An arginine stands among greasy side chains on one helix of the target, a phage virion morphogenesis protein from Azospirillum. The site around it combines hydrophobic helical surfaces with an exposed strand, and the starting minibinder, 66 residues long, lay across both.

Target sequence: MTGPGFTVSVTLADERVQATLGRLAAAAGDLTPAFDDIGGGLVTSTLRRFETERDPTGRPWRPLSINTIIGRIGSRAKTFTKKGDLRKPAARYVAALKILQHRGHLMGGIHHRASRDAVEVGSDRVYARIHQFGGQAGRGRKVTIPPRPFLGIDGDDEAMVLGILRGHLGRAIGGEA

Starting binder sequence: MSLFERLAEYNEKKGVDEFIQKLSKSKRLVEIDLLDDGRIRIELDRKTKEEFIEFLKEIEKFLEEE

Nothing was measured in a lab, so every structure and every effect described here came from computer prediction. Each variant was built on and compared with the template, the best design up to that point.

The first variant paired Val16Leu with Asp17Trp in the binder's second helix, where Val16 touched target Leu24 and Ile173 and Asp17 had no stable partner. It ranked about the same and was not kept. Trp17 reached target Ile173 while Leu16 lost its contacts, so gain and loss may have cancelled.

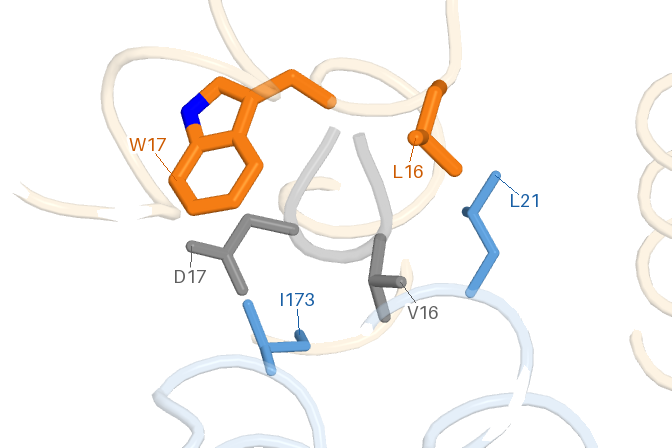
Val16Leu and Asp17Trp near target Leu21 and Ile173, with old side chains gray, new ones orange and target residues blue. The close-ups each come from a single predicted structure, whose polar contacts are dashed; the discussion ignores those that don't recur across predictions.

Val16Met and Asp17Tyr came with Ile40Tyr and Ile42Val. The two isoleucines belonged to the binder's second strand, which paired with target Val119 and Val121; Ile40 also rested against target Leu151, Gly152 and Ile153, and Ile42 against Val161. This was a poorer predicted binder. No reliable pose emerged, leaving the cause unclear, though tyrosine may have crowded position 40.

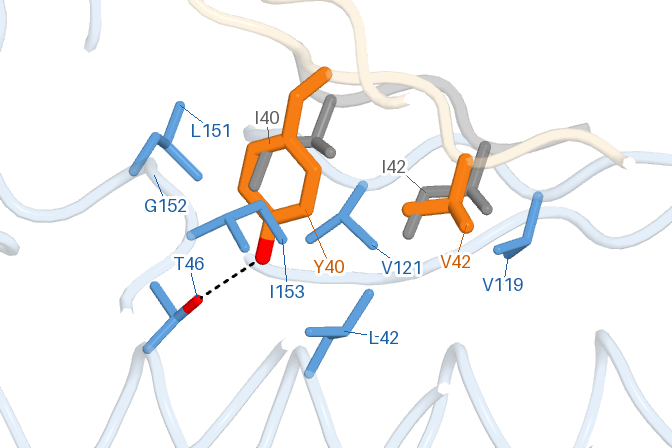
Ile40Tyr and Ile42Val near target Val119, Val121, Leu151 and Ile153.

Leu35Met changed a first-strand residue that only grazed target Phe133. The ranking held steady, and the template stayed. Methionine merely brushed target Glu120, suggesting a peripheral position.

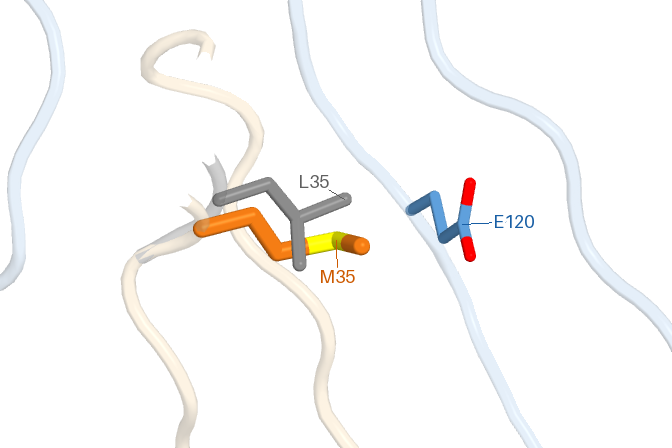
Leu35Met beside target Glu120.

Ile20Thr and Leu29Gln replaced a helix residue lying against target Arg166 and Leu169 and a loop residue covering target Leu162 and Leu165. The pair was computed to be unfavorable. No dependable pose was found, plausibly because polar groups suit this leucine-rich surface poorly.

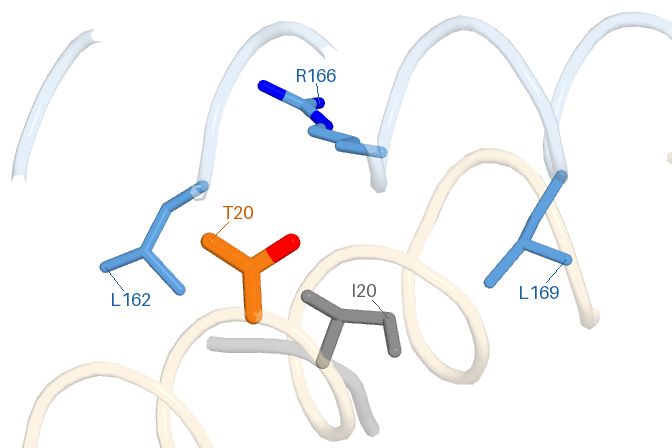
Ile20Thr with target Leu162, Arg166 and Leu169.

Ile42Val returned alongside Ile53Lys. Ile42 contacted target Val161 and the backbone of Val119, while Ile53, in the third helix, had no lasting contact. The variant ranked higher and became the template. Val42 kept the backbone hydrogen bond and now packed against target Val119; Lys53 remained free. The smaller side chain may have let the strands settle together, although neither mutation was tested alone.

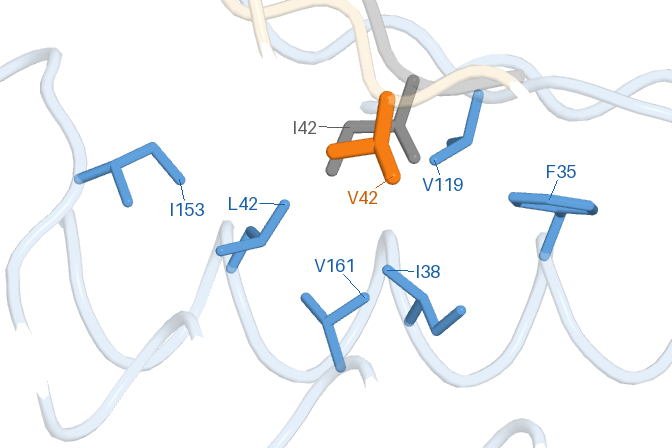
Ile42Val among target Phe35, Val119, Ile153 and Val161.

Next came Leu3Gln, Asp17Ser, Gln21Glu and Ile40Leu. Leu3 touched target Val17, Asp17 and Gln21 had no steady partners, and Ile40 lay against target Val121 and the Leu151 loop. The result was a better predicted binder, and all four were carried forward. In a shifted pose, Ser17 hydrogen-bonded to target Arg166, and binder Asn11 and Val16 gained packing on that target helix. Leu40 retained the strand pairing, Gln3 only skimmed the target, and Glu21 had no stable partner. The new seating may explain the gain, but no single mutation could be credited.

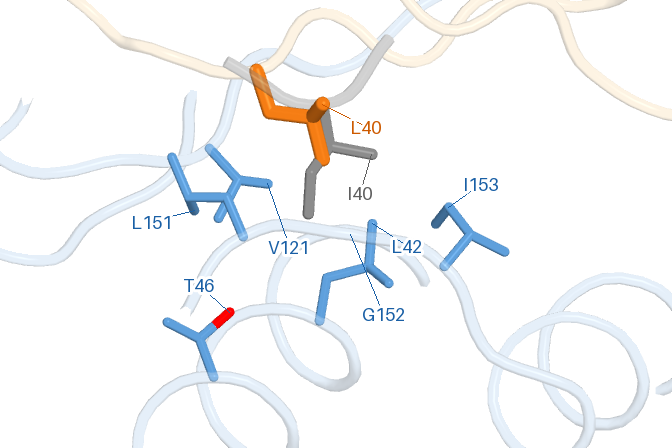
Ile40Leu near target Val121, Leu151, Gly152 and Ile153.

Leu7Ile and Glu60Ala altered a first-helix residue resting on target Thr20 and a third-helix residue grazing target Leu21. This variant ranked lower. Neither replacement held a contact, and the pose moved, separating binder Phe4 from target Val17. Isoleucine branches close to the backbone and may have unsettled the first helix.

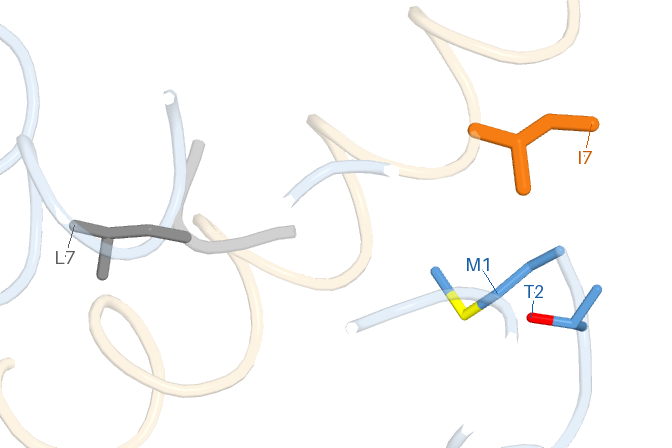
Leu7Ile with target Met1 and Thr2.

Asp36Glu, Arg39Lys, Leu40Phe and Lys49Arg were tried together. Asp36 had a backbone hydrogen bond with target Arg129, Arg39 skimmed the target strand, Leu40 met target Leu151 and Gly152, and Lys49 formed a salt bridge with target Asp117. The set ranked worse. Lys39 found target Gly122 through Asp124, but Phe40 lost Gly152, and Glu36 and Arg49 lost their partners. Preserving charge was apparently not enough to preserve these polar links.

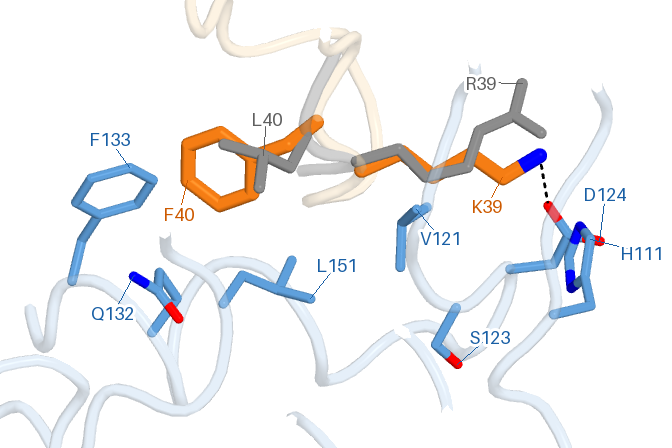
Leu40Phe and Arg39Lys near target Val121, Ser123, Asp124 and Leu151.

Another variant combined Val16Ile, Leu35Phe, Gly38Lys and Glu43Asp. Val16 sat against target Arg166, Leu169 and Ile173, and Leu35 against Glu120; Gly38 grazed target Arg129 and Leu151, while Glu43 touched Ala118 near the like-charged Asp117. The combination was computed to be unfavorable. Packing at 16, 35 and 43 persisted, and Lys38 gained a backbone bond to target Ser123. However, binder Leu44 lost its backbone bond to target Asp117, so that end of the pairing may have frayed.

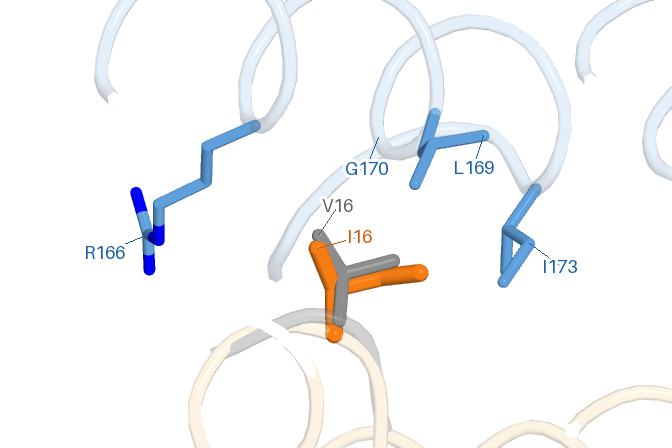
Val16Ile against target Arg166, Leu169, Gly170 and Ile173.

Leu35Tyr and Leu40Ile changed the leucines touching target Glu120 and the Leu151 loop, respectively. They gave a poorer predicted binder. Tyr35 only brushed target Phe133, and Ile40 added target Ile153 as binder Val42 lost it. These small trades did not clearly explain the drop.

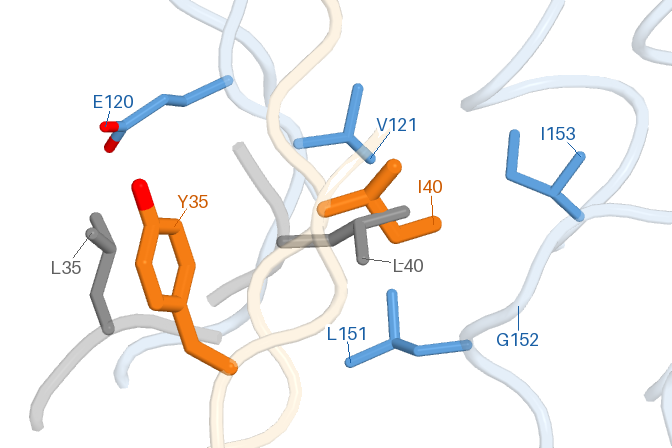
Leu40Ile and Leu35Tyr near target Glu120, Val121, Leu151 and Ile153.

Leu44Val shortened a second-strand residue that lay against target Leu31 and Phe35 and shared a backbone bond with target Asp117. It ranked far higher and became the template. Val44 kept all those partners. Elsewhere, binder Glu21 formed a salt bridge with target Arg166 as Ser17 lost its hydrogen bond there, and Ile20 regained target Leu169. Valine favors strands, and its smaller size may have let the whole binder seat better.

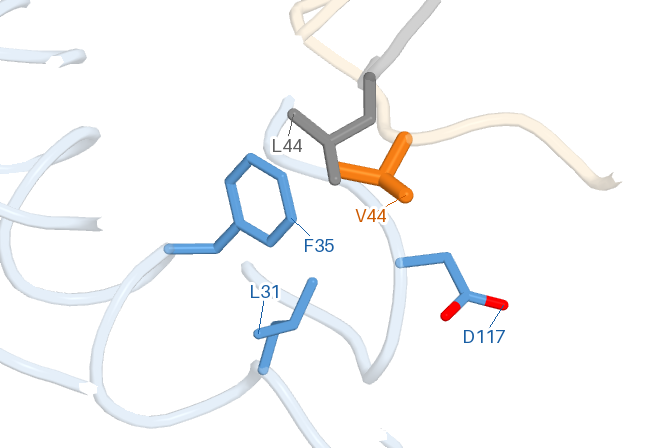
Leu44Val with target Leu31, Phe35 and Asp117.

Leu29Ala, Asp36Asn, Arg39Trp and Phe52Gln followed. Leu29 covered target Leu165, Asp36 bonded to target Arg129, Arg39 now formed a salt bridge with target Glu120, and Phe52 rested on target Ala28 and Leu31. The variant was a much poorer predicted binder. The pose shifted, and although Asn36 kept its bond, Ala29 lost contact, Trp39 spread over the target strand without the salt bridge, and Gln52 traded packing for a hydrogen bond to the backbone of target Ala28. Losing both hydrophobic cover and a charge pair probably contributed.

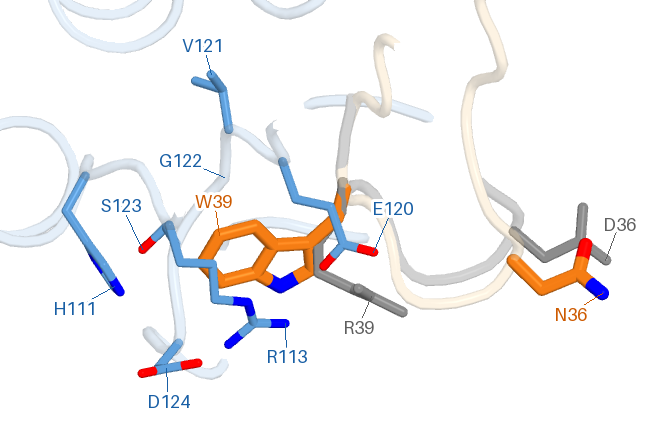
Arg39Trp and Asp36Asn near target His111, Arg113, Glu120 and Ser123.

Arg39Phe, on its own, replaced that same partner of target Glu120. It ranked worse. The ring lay across target His111, Arg113 and Glu120 through Asp124, yet broad contact with this largely polar patch seemingly could not replace the salt bridge.

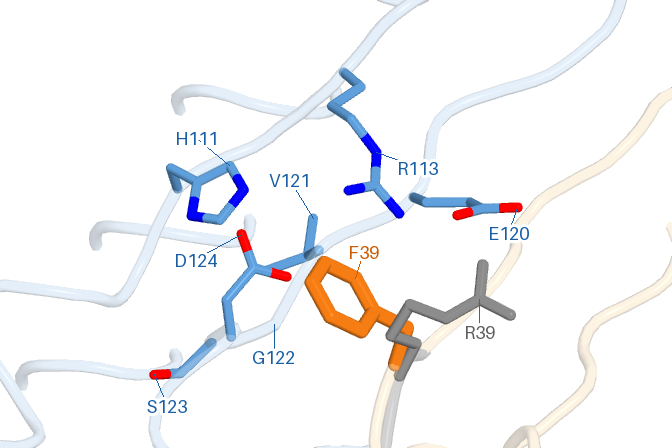
Arg39Phe over target His111, Arg113 and Glu120 through Asp124.

Glu21Lys reversed the charge of the residue paired with target Arg166. This was computed to be strongly unfavorable. Lys21 found no partner, and binder Ile20 lost target Leu169. Attraction had likely turned into repulsion.

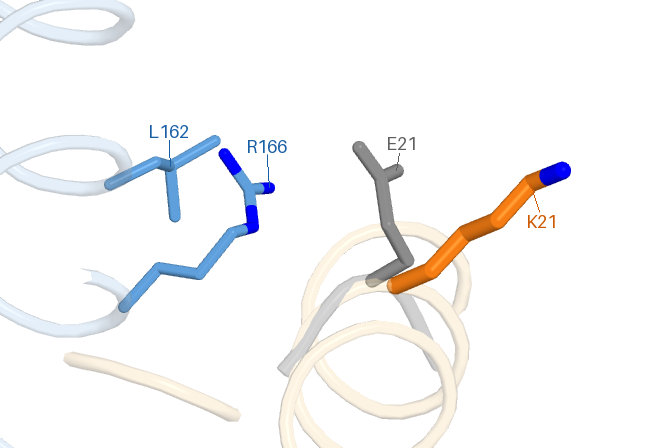
Glu21Lys near target Leu162 and Arg166.

Leu56Ile swapped isomers in the third helix, against target Leu24 and Ala25. The variant ranked far lower. Ile56 touched the same residues, so the contacts offered no explanation; leucine's particular shape and its preference for helices may have mattered.

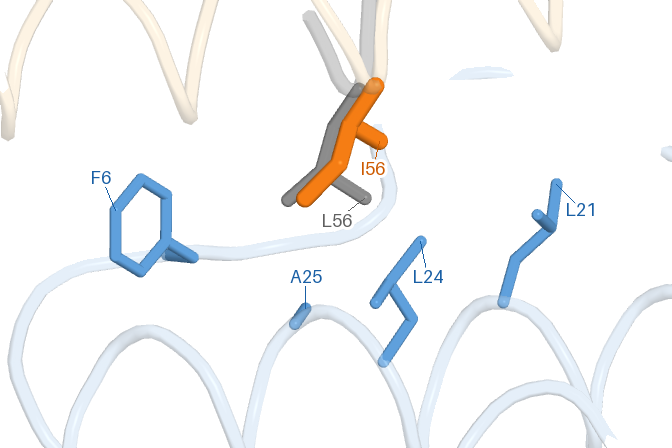
Leu56Ile facing target Leu21, Leu24 and Ala25.

Asn11Thr, Ser24Asp, Leu56Met and Ile59Leu were made together. Asn11 touched target Ile173, Ser24 target Leu162, Leu56 target Leu24 and Ala25, and Ile59 target Leu21. Together they ranked much worse. Met56 exchanged target Ala25 for Leu21, the other three kept their partners, and binder Val16 lost target Arg166 and Gly170. A charge beside target Leu162 or the loss of leucine at 56 could have been responsible.

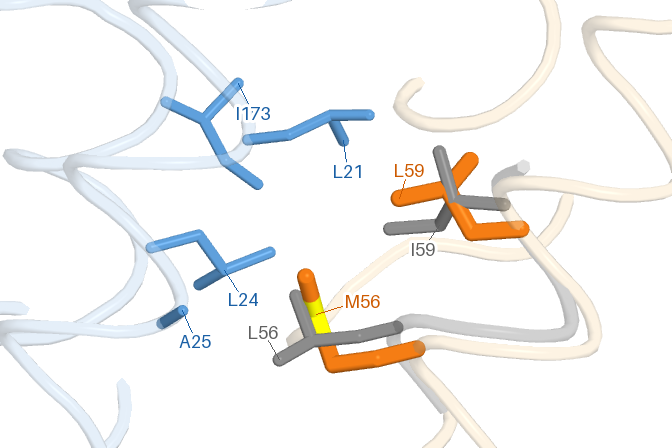
Leu56Met and Ile59Leu near target Leu21, Leu24 and Ala25.

The best design overall was the Leu44Val template, which also carried Leu3Gln, Asp17Ser, Gln21Glu, Ile40Leu, Ile42Val and Ile53Lys. It was a far better predicted binder than the start, with a confidently modelled interface.

Final binder sequence: MSQFERLAEYNEKKGVSEFIEKLSKSKRLVEIDLLDDGRLRVEVDRKTKEEFKEFLKEIEKFLEEE

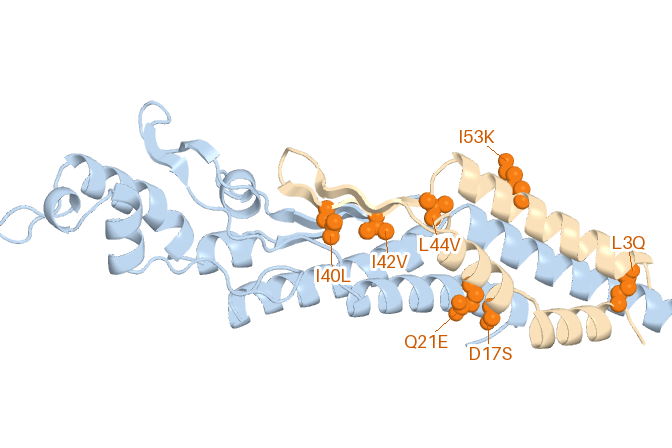
The final complex, with the target pale blue, the binder pale orange and side chains that differ from the start as orange spheres.

For this target, the predictions favored a binder strand paired with target Asp117, Val119 and Val121, carrying leucine at 40 and compact valines at 42 and 44, with the clearest evidence at 44. They favored hydrophobic binder residues at 16, 20 and 29 against the target helix bearing Leu162, Leu165 and Leu169, and Phe52, Leu56 and Ile59 against the surface from target Leu21 to Leu31. Charges did best when complementary: binder Glu21 with target Arg166, Arg39 with target Glu120 and, less directly tested, Arg41 with Glu120 and Lys49 with Asp117. Single mutations argued against lysine at 21, phenylalanine at 39 and isoleucine at 56. Combined ones cautioned, less firmly, against aromatic rings at 40 and polar or undersized side chains at 20, 29 and 52.